# An antibody Fv against a Cellvibrionaceae pseudouridine synthase

A phenylalanine, sitting just after a proline in a loop, is the most distinctive residue of the site we will look at today. It belongs to our target, a pseudouridine synthase from Cellvibrionaceae, of which the sequence here may be just one domain. Every structure and every change in binding came from computation, and nothing was measured at the bench.

Here is the target: MTAVLSILSAIETELKSTQLWSEQRPSDEALASSQPFCIDTLTLPQWIQFVLLERLKHMIKLDTPLPAQCGVAPMAEEYFKPTNDGQRLIALLNELDQVLSRQTTR

And here is the starting Fv: VH: EVQLVQSGAEVKKPGESLRISCKGSGYIFTYSSITWVRQMPGKGLEWMGRINLYYSVTNYSPSFQGHVTISADKSISTAYLQWSSLKASDTAMYYCARTDFFGNGNLDYWGQGTLVTVSS VL: DIQMTQSPSSLSASVGDRVTITCRASQSISGYLNWYQQKPGKAPKLLIYAASRLESGVPSRFSGSGSGTDFTLTISSLQPEDFATYYCQQGYDIASLTFGQGTKVEIK

Folding the sequences together gives this model.
Amino acid sequence: MTAVLSILSAIETELKSTQLWSEQRPSDEALASSQPFCIDTLTLPQWIQFVLLERLKHMIKLDTPLPAQCGVAPMAEEYFKPTNDGQRLIALLNELDQVLSRQTTR
Amino acid sequence: EVQLVQSGAEVKKPGESLRISCKGSGYIFTYSSITWVRQMPGKGLEWMGRINLYYSVTNYSPSFQGHVTISADKSISTAYLQWSSLKASDTAMYYCARTDFFGNGNLDYWGQGTLVTVSS
Amino acid sequence: DIQMTQSPSSLSASVGDRVTITCRASQSISGYLNWYQQKPGKAPKLLIYAASRLESGVPSRFSGSGSGTDFTLTISSLQPEDFATYYCQQGYDIASLTFGQGTKVEIK
């Protein structure tokens, strides 16, 4: 639980420090996309900010079982491939999956 | 623990209506979509449609559009699959499944199945 | 919609064999390909998501690979409990998921 919150905080900090944090929430229509990670309506950093972080924090606050993994790191690798950056964010997403797999009971 | 529990088996006649249910527990129900999958006897898996519970958006396979209705009652964490007029060809096992919360498009938890038999 | 074609439709194998099942998409689905195992009378069980990531509790003899249109499920050393039907499924278009037709793995 604490380890998950630590990683979520680190992801938020990384998004902010690399200027990937958005000040404006996407529309409900954009967030309801039928594509994986809302790839047709959001950037991956927006999806992380407004879906991943918000929902995981809410699940923790409610003491709801967390998923066994997120599986976001492979998508981040693809997203950042053209610019060859985002390595720290990718590492944090992999770390999140590792921590989730250790804490989660199915 | 995450569970999807479906309503019991049904024996029906052509032309009758039917609604089967899928109750989710152990997670925040609206954070996942519920998908319905048909499996006819001895056949493969067929996607029927899904409901996005957070935004109340429903999508249907063209093969089932107009034949079935997918709905939910969020207050009791339950999704429904409904026919207004069953056909003999609707005889099959029906599964509900949860679409992955994290956008991978996978079906990570499945209900036990509801057998629907439609015969004259 | 996105059509998924599995090969072969069935195969016979012995315990200890290496088994390979392929899945081809009619258009690129990036890495959004999932694999399921189904035994008679049971619901399908997720094995692999995002083309290559093992679901929790899945034995390491299972592996997945591929991206774009061509994907492979491999069982490195077939065990008695692995005789089942396997399905691929694209998760790229969540509003219109599609499954492969299935591959039945039978004892030789």
């Amino acid at each position: 639980m604490t380890a998950v919150l630590s990683i979520l905080s680190a992801i938020e900090t990384e998004l902010k420090s690399t200027q990937l944090w958005s000040e404006q929430r996407p529309s409900d229509e954009a967030l309801a996309s039928s594509q994986p990670f809302c790839i047709d309506t959001l950037t991956l950093p927006q999806w992380i900010q407004f879906v991943l972080l918000e929902r995981l924090k809410h699940m923790i606050k409610l003491d709801t079982p967390l998923p066994a993994q997120c599986g976001v790191a492979p998508m981040a690798e693809e997203y950042f491939k053209p610019t060859n950056d985002g390595q720290r964010l990718i590492a944090l997403l992999n770390e999140l999956d590792q921590v989730l797999s250790r804490q989660t009971t199915r | 623990e995450v569970q999807l529990v479906q309503s019991g088996a049904e024996v029906k006649k052509p032309g009758e209506s039917l609604r089967i249910s899928c109750k989710g527990s152990g997670y925040i129900f609206t954070y996942s979509s519920i998908t319905w999958v048909r499996q006819m006897p001895g056949k493969g898996l067929e996607w029927m449609g899904r409901i996005n519970l957070y935004y109340s958006v429903t999508n249907y396979s063209p093969s089932f559009q107009g034949h079935v209705t997918i709905s939910a009652d969020k207050s009791i964490s339950t999704a429904y699959l409904q026919w207004s007029s069953l056909k003999a060809s609707d005889t099959a096992m029906y599964y509900c499944a949860r679409t992955d919360f994290f956008g991978n498009g996978n079906l990570d938890y499945w209900g036990q199945g509801t057998l629907v038999t439609v015969s004259s | 919609d996105i059509q998924m074609t599995q090969s072969p439709s069935s195969l016979s194998a012995s315990v200890g064999d290496r088994v390979t099942i392929t899945c081809r998409a009619s258009q690129s689905i990036s890495g959004y390909l999932n694999w399921y195992q189904q035994k008679p009378g049971k619901a399908p069980k997720l094995l692999i998501y995002a083309a290559s990531r093992l679901e929790s509790g899945v034995p390491s003899r299972f592996s997945g690979s591929g991206s774009g249109t061509d994907f492979t499920l491999t069982i490195s050393s077939l065990q008695p409990e692995d005789f089942a039907t396997y399905y691929c499924q694209q998760g790229y278009d969540i509003a219109s998921l599609t499954f492969g037709q299935g591959t039945k793995v039978e004892i030789k």

Numbering runs sequentially along each chain, not by an antibody scheme. I will call binder residues heavy-chain or light-chain, and any residue without that label is the target's. Each mutant was built on the running best and compared with it.

## The heavy-chain loops and their surroundings

We began with heavy-chain Tyr27Met, in CDR-H1. The starting Fv had no reliable placement on the target, so the tyrosine had no known partners. For this change, predicted binding was steady. The mutant could not be placed either, leaving no contacts to interpret, and the starting design stayed.

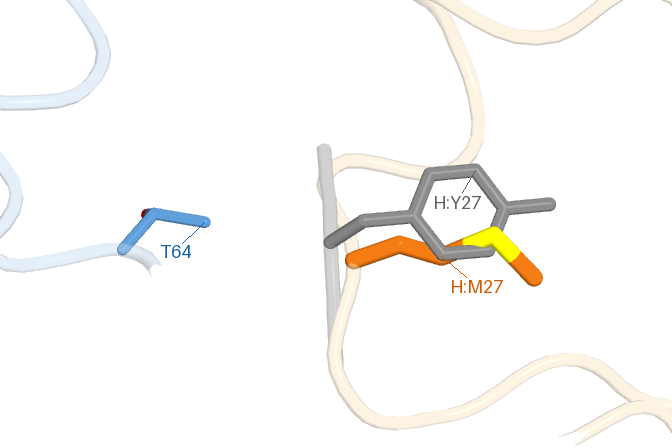
Heavy-chain Tyr27Met near Thr64, with the old side chain gray, the new one orange and target residues blue, as in all the close-ups. Only one of the repeated predictions is pictured each time, with dashes for its possible hydrogen bonds; the text counts only contacts that most of the models share.

Next came heavy-chain Phe102Leu in CDR-H3 and light-chain Tyr32Phe in CDR-L1, again with no dependable contacts beforehand. The binder bearing both outperformed the running best in the prediction, and replaced it. Now we had a pose. Heavy-chain Leu102 rested against Pro67 and Cys70, and light-chain Phe32 against Pro36 and Phe37. Both patches are largely nonpolar, which plausibly suited these side chains, though we cannot divide the credit.

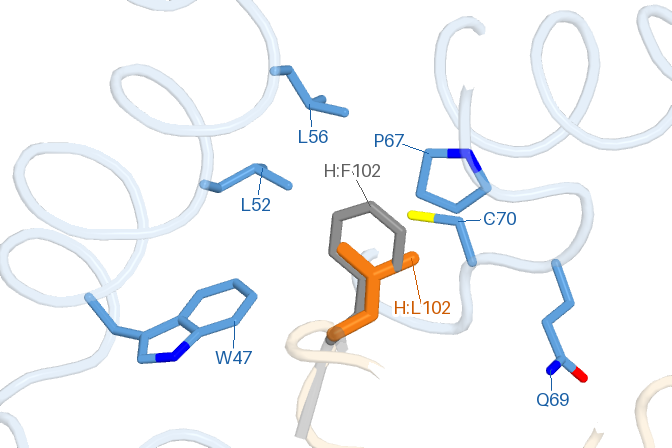
Heavy-chain Phe102Leu with Trp47, Leu52, Leu56, Pro67, Gln69 and Cys70.

In CDR-H1, one mutant combined heavy-chain Gly26Pro, Ile28Phe and Tyr31Val. The glycine had grazed Pro65, the isoleucine lay against Met59 and Thr64, and the tyrosine leaned on Arg55 and Met59 while hydrogen-bonding to His58. Applied to the running best, the trio was predicted to disfavor binding, and it was dropped. The pose became uncertain. Valine has neither tyrosine's reach nor its hydroxyl, but a stiffer backbone or a crowding ring could also have been responsible.

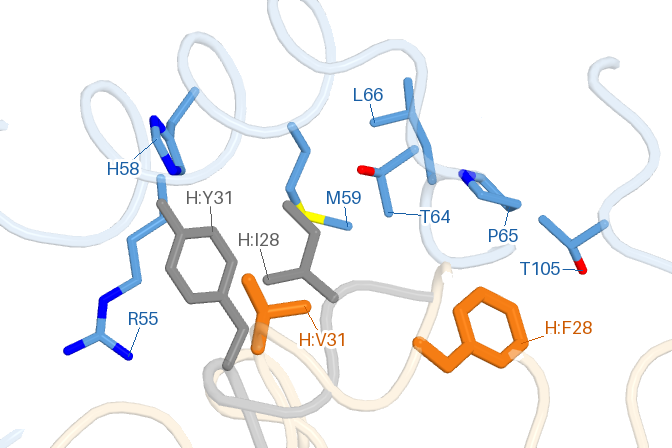
Heavy-chain Tyr31Val and Ile28Phe with nearby target residues, including Arg55, His58, Met59 and Thr64.

Back in CDR-H3 came heavy-chain Leu102Ile and Asp108Asn. The leucine had touched Pro67 and Cys70, and the aspartate Gln69. Under these changes, the computed affinity hardly moved. Isoleucine kept the leucine's partners, asparagine added a hydrogen bond to Gln69, and heavy-chain Asn104 found the backbone of that same glutamine. These look like conservative swaps, and the added bonds brought no net gain. Neither change was kept.

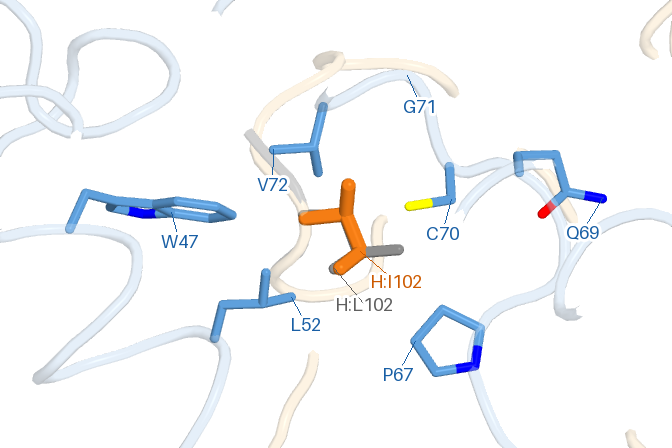
Heavy-chain Leu102Ile with surrounding target residues, including Trp47, Pro67, Gln69 and Cys70.

## The light chain, CDR-H3 and the target's loops

Now consider light-chain Ile94Leu, alone, in CDR-L3. The isoleucine had sat against Ser34, and their backbones shared a hydrogen bond. This change was expected to improve binding greatly, and it entered the running best. Leucine kept those contacts and also reached Pro36. Elsewhere, heavy-chain Leu102 and Asn104 gained hydrogen bonds to the Gly71 backbone and light-chain Phe32 met Ile39, while heavy-chain Phe101 left Leu56 and Pro67. Moving the branch one carbon outward probably fitted the proline better and let the neighboring loops settle.

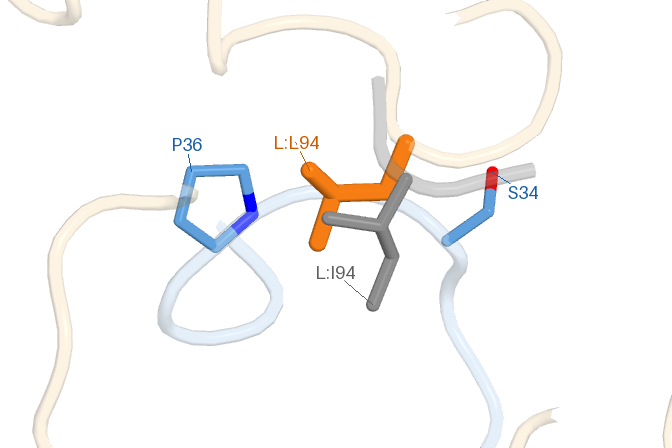
Light-chain Ile94Leu with Ser34 and Pro36.

Heavy-chain Asn104Val then came with light-chain Phe32Tyr and Asp93Asn. The asparagine had touched Phe37 and bonded to the Gly71 backbone. The phenylalanine lay among Pro36, Phe37, Ile39 and Met75, and the aspartate only brushed Ser34. For this set, modelled binding was lower, so we moved on without it. Valine touched Phe37 and Gly71 but made no hydrogen bond, tyrosine lost Ile39, and the new asparagine skimmed Ser34 and Gln35. Light-chain Glu55 also lost its bond to Gln69. Any of those losses may have contributed.

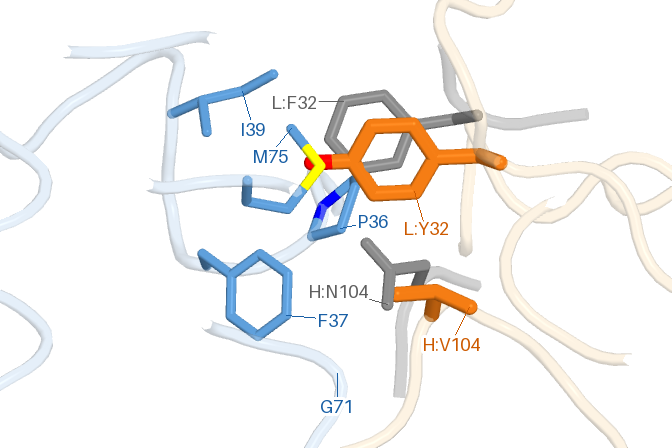
Light-chain Phe32Tyr and heavy-chain Asn104Val with Pro36, Phe37, Ile39, Gly71 and Met75.

Another mutant joined heavy-chain Ile28Val and Gly103Arg with light-chain Gly91Arg. The isoleucine had met Met59 and Thr64. Both glycines were in faint contact with Pro36, the heavy-chain one with Phe37 too. The binder bearing these changes was predicted to underperform the running best by a wide margin, and was discarded. It had no trustworthy pose. I suspect there was no room for arginines so close to the target's loop, although none of the changes was tested alone.

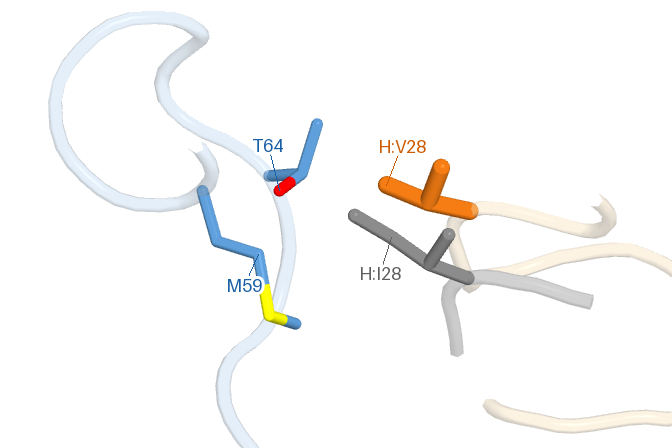
Heavy-chain Ile28Val with Met59 and Thr64.

Then we had heavy-chain Tyr31Arg with light-chain Phe32Tyr and Tyr49Lys. The heavy-chain tyrosine had engaged Arg55, His58 and Met59, and the phenylalanine held its patch around Pro36. The light-chain tyrosine, a framework residue, just reached Gln69 and Gly71. Applied to the running best, the combination strongly disfavored binding in the model and was left behind. Again the Fv could not be placed with confidence. An arginine facing Arg55 might have been repelled, but that is only one candidate cause.

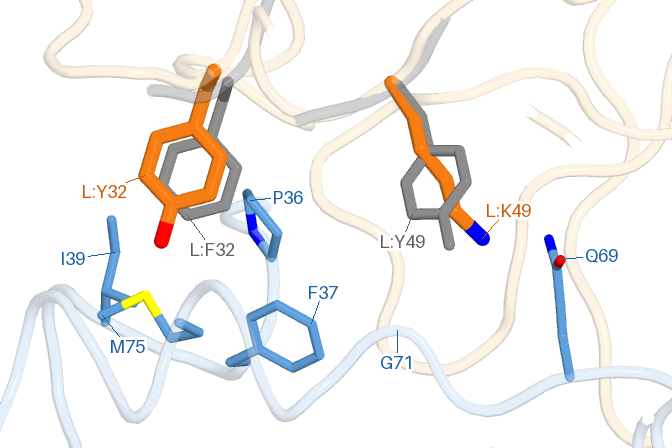
Light-chain Phe32Tyr and Tyr49Lys, laid onto the earlier design's pose, with Pro36, Phe37, Ile39, Gln69, Gly71 and Met75.

## Around Gln69, Gly71 and Ala32

Light-chain Glu55Arg reversed the charge of a CDR-L2 residue that had hydrogen-bonded to Gln69. Under this change, the predicted affinity stayed about where it was, and the running best stood. Arginine only skimmed Gln69. The CDR-H3 bonds to Gly71 disappeared, while heavy-chain Phe101 gained Leu52 and Leu56, so losses and gains may have cancelled.

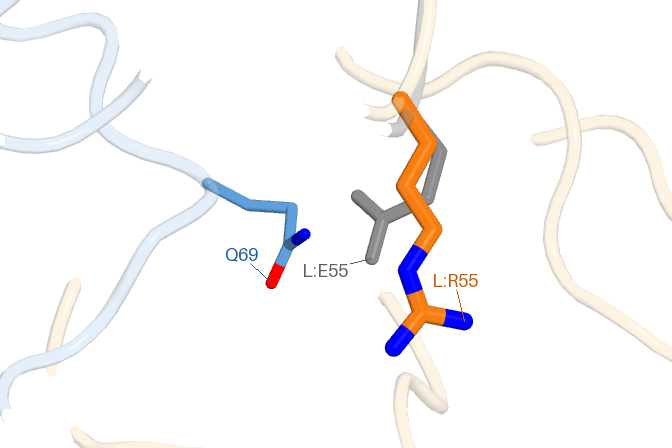
Light-chain Glu55Arg with Gln69, the old binder laid onto the new pose.

The following mutant carried heavy-chain Asn52Tyr in CDR-H2, and heavy-chain Thr99Ile and Asn104Arg in CDR-H3. The first two positions had no persistent partner, while the third touched Phe37 and bonded to the Gly71 backbone. Together they were expected to improve binding, and this became the running best. Tyrosine reached Ala32, isoleucine still made no lasting contact, and arginine preserved both interactions of the asparagine. Heavy-chain Tyr55 gained Asp28 and heavy-chain Phe101 gained Val51, although backbone bonds from heavy-chain Tyr55 to Leu31 and heavy-chain Leu102 to Gly71 were lost. Broader coverage of the helices may have helped, but no single change can claim the gain.

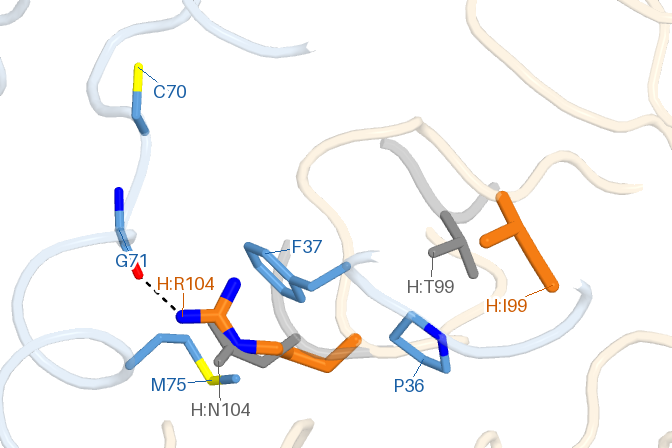
Heavy-chain Asn104Arg and Thr99Ile with Pro36, Phe37, Cys70, Gly71 and Met75.

Heavy-chain Tyr52Ser was then paired with light-chain Phe32Tyr. The tyrosine had covered Ala32, and the phenylalanine Pro36 and Ile39. For this pair, computed binding was much lower, and neither change went forward. Serine held no steady contact, presumably being too short. The light-chain tyrosine kept Pro36 but again lost Ile39, which suggests that its hydroxyl sat poorly on this nonpolar patch.

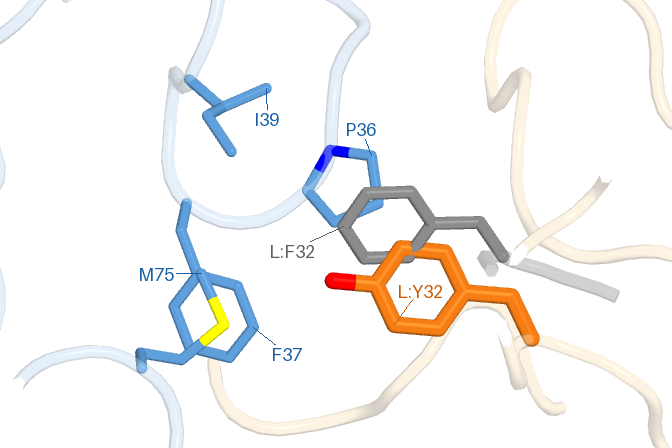
Light-chain Phe32Tyr with Pro36, Phe37, Ile39 and Met75.

Heavy-chain Arg104Val came by itself. The arginine had lain against Phe37 and hydrogen-bonded to the Gly71 backbone. The binder bearing valine underperformed the running best in the model, so arginine stayed. Valine kept Phe37 but lost the bond, and a restored link between heavy-chain Leu102 and Gly71 did not make up for it. Asparagine and arginine can both donate side-chain hydrogen bonds, whereas valine cannot, which would fit both valine mutants.

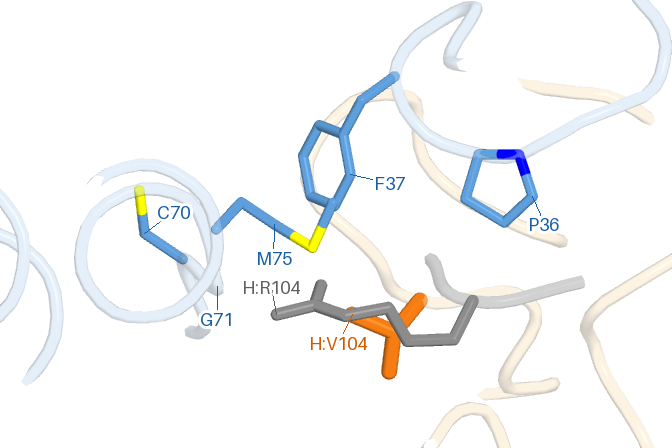
Heavy-chain Arg104Val with Pro36, Phe37, Cys70, Gly71 and Met75.

## CDR-H2, CDR-L3 and their neighbors

Heavy-chain Thr58Ile in CDR-H2 and light-chain Leu97Ile in CDR-L3 replaced residues with no regular target contact. Applied to the running best, they were predicted to be binding-neutral, and were not retained. Neither isoleucine found a partner, which probably explains it. Hydrogen bonds appeared from heavy-chain Arg50 to Ser34 and from heavy-chain Tyr52 to Arg55, without evident benefit.

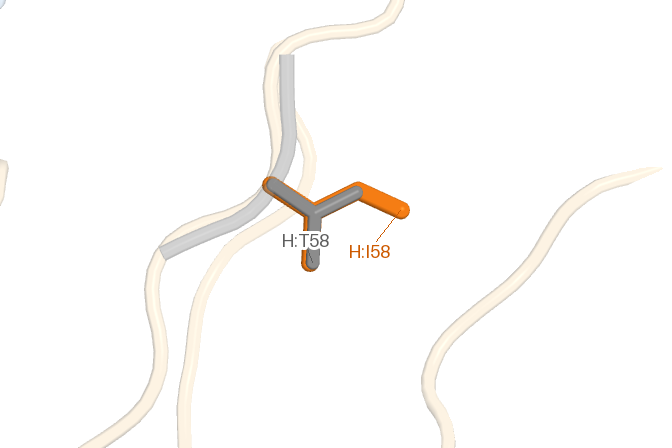
Heavy-chain Thr58Ile, with no target residue near enough to draw.

Now take heavy-chain Arg50Asn and Gly103Ser with light-chain Tyr92Pro. The arginine had brushed Ser34, the glycine had brushed Pro36 and Phe37, and the tyrosine rested on Gln35 and Ile39. Under these changes, the modelled affinity moved sharply downward, and the mutant was set aside. The pose shifted. Asparagine made no stable contact, serine stayed marginal, and proline met Pro36 instead. The CDR-H2 contacts with Asp28 and Ala32 were lost. Replacing a broad ring with a backbone-constraining proline may have unseated the Fv, though its companions could share the blame.

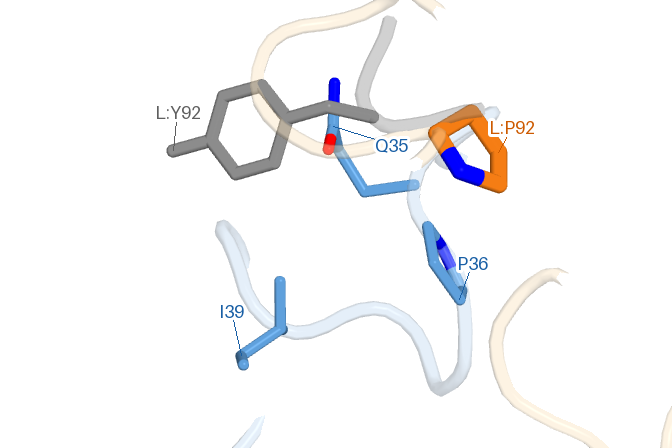
Light-chain Tyr92Pro with Gln35, Pro36 and Ile39.

Heavy-chain Ser33Thr added a methyl group to a CDR-H1 residue that had no consistent partner. It was expected to leave binding essentially as it was, and the serine remained. Threonine also stayed clear of the target, a likely reason, and new contacts elsewhere with Trp47, Met59 and Gln69 made no apparent difference.

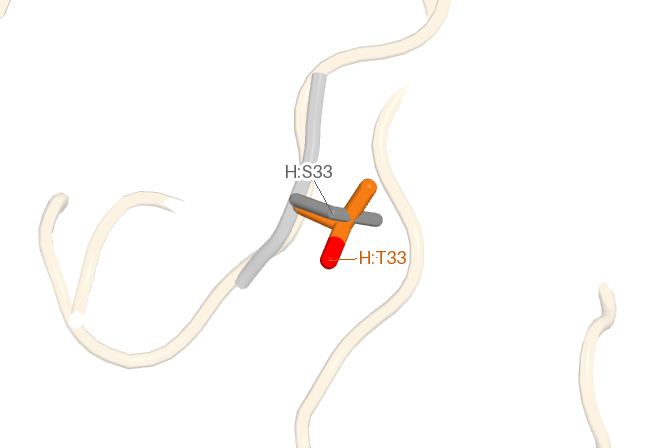
Heavy-chain Ser33Thr, with no target residue within drawing range.

Light-chain Tyr49Phe came with light-chain Leu94Asp. The tyrosine had grazed Gln69, while the leucine covered Ser34 and Pro36 and shared a backbone hydrogen bond with the serine. For this mutant, predicted binding was far lower, and it was not adopted. Phenylalanine settled against Gln69, but aspartate lost Ser34 and scarcely reached Pro36. The pose slid, taking heavy-chain Tyr52 off Ala32 and breaking the bond from heavy-chain Arg104 to Gly71. A charge where leucine had fitted so well is the likelier cause, though it was not isolated.

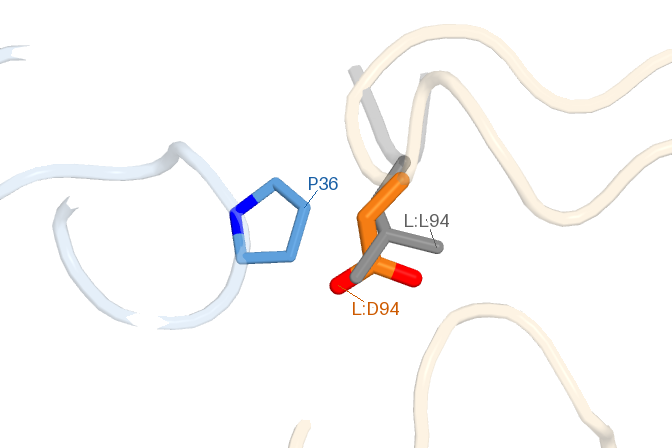
Light-chain Leu94Asp with Pro36, the old binder laid onto the new pose.

## The whole interface

The best design overall carried heavy-chain Asn52Tyr, Thr99Ile, Phe102Leu and Asn104Arg, with light-chain Tyr32Phe and Ile94Leu. It was predicted to bind far better than the start, with a confidently modelled interface.

Its sequences were: VH: EVQLVQSGAEVKKPGESLRISCKGSGYIFTYSSITWVRQMPGKGLEWMGRIYLYYSVTNYSPSFQGHVTISADKSISTAYLQWSSLKASDTAMYYCARIDFLGRGNLDYWGQGTLVTVSS VL: DIQMTQSPSSLSASVGDRVTITCRASQSISGFLNWYQQKPGKAPKLLIYAASRLESGVPSRFSGSGSGTDFTLTISSLQPEDFATYYCQQGYDLASLTFGQGTKVEIK

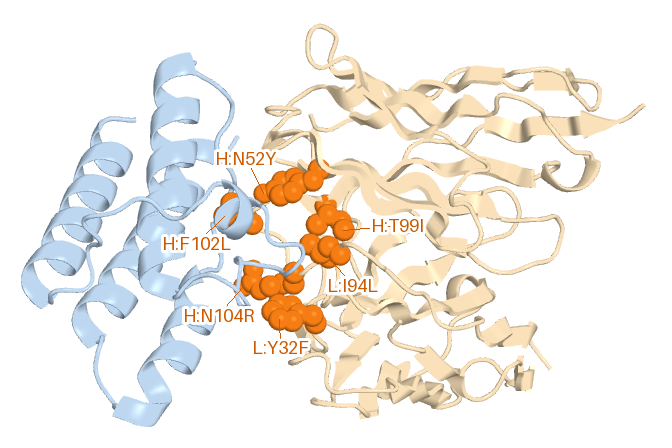
The final complex, with the target pale blue, the binder pale orange and the side chains that differ from the start as orange spheres.

So what does this target want? On the loop from Ser34 to Ile39, the predictions favor nonpolar cover. The clearest case is leucine at light-chain 94, reaching Pro36 while its backbone bonds to Ser34. Beside it they favor phenylalanine at light-chain 32 and tyrosine at light-chain 92, although those positions only ever changed in company.

At Pro67 and Cys70, they favor a branched aliphatic residue at heavy-chain 102, either leucine or isoleucine. At heavy-chain 104, they favor a hydrogen-bond donor, such as arginine or asparagine, that can lie against Phe37 and reach the Gly71 backbone.

The helices were covered mainly by heavy-chain aromatics. Heavy-chain Tyr31, Tyr54 and Phe101 gathered around Arg55, heavy-chain Tyr52 and Tyr55 covered Ala32, and heavy-chain Ile28 added Met59. Several of these were never varied, so their support comes from the modelled contacts alone.

The predictions argue against valine at heavy-chain 104. More tentatively, they argue against charge at light-chain 94, bulk at the glycines beside Pro36, proline at light-chain 92, and giving up the rings at heavy-chain 31 and 52. Extra hydrogen bonds to Gln69 brought no predicted gain, so the predictions favor attending first to the fit around Pro36 and the bond to Gly71.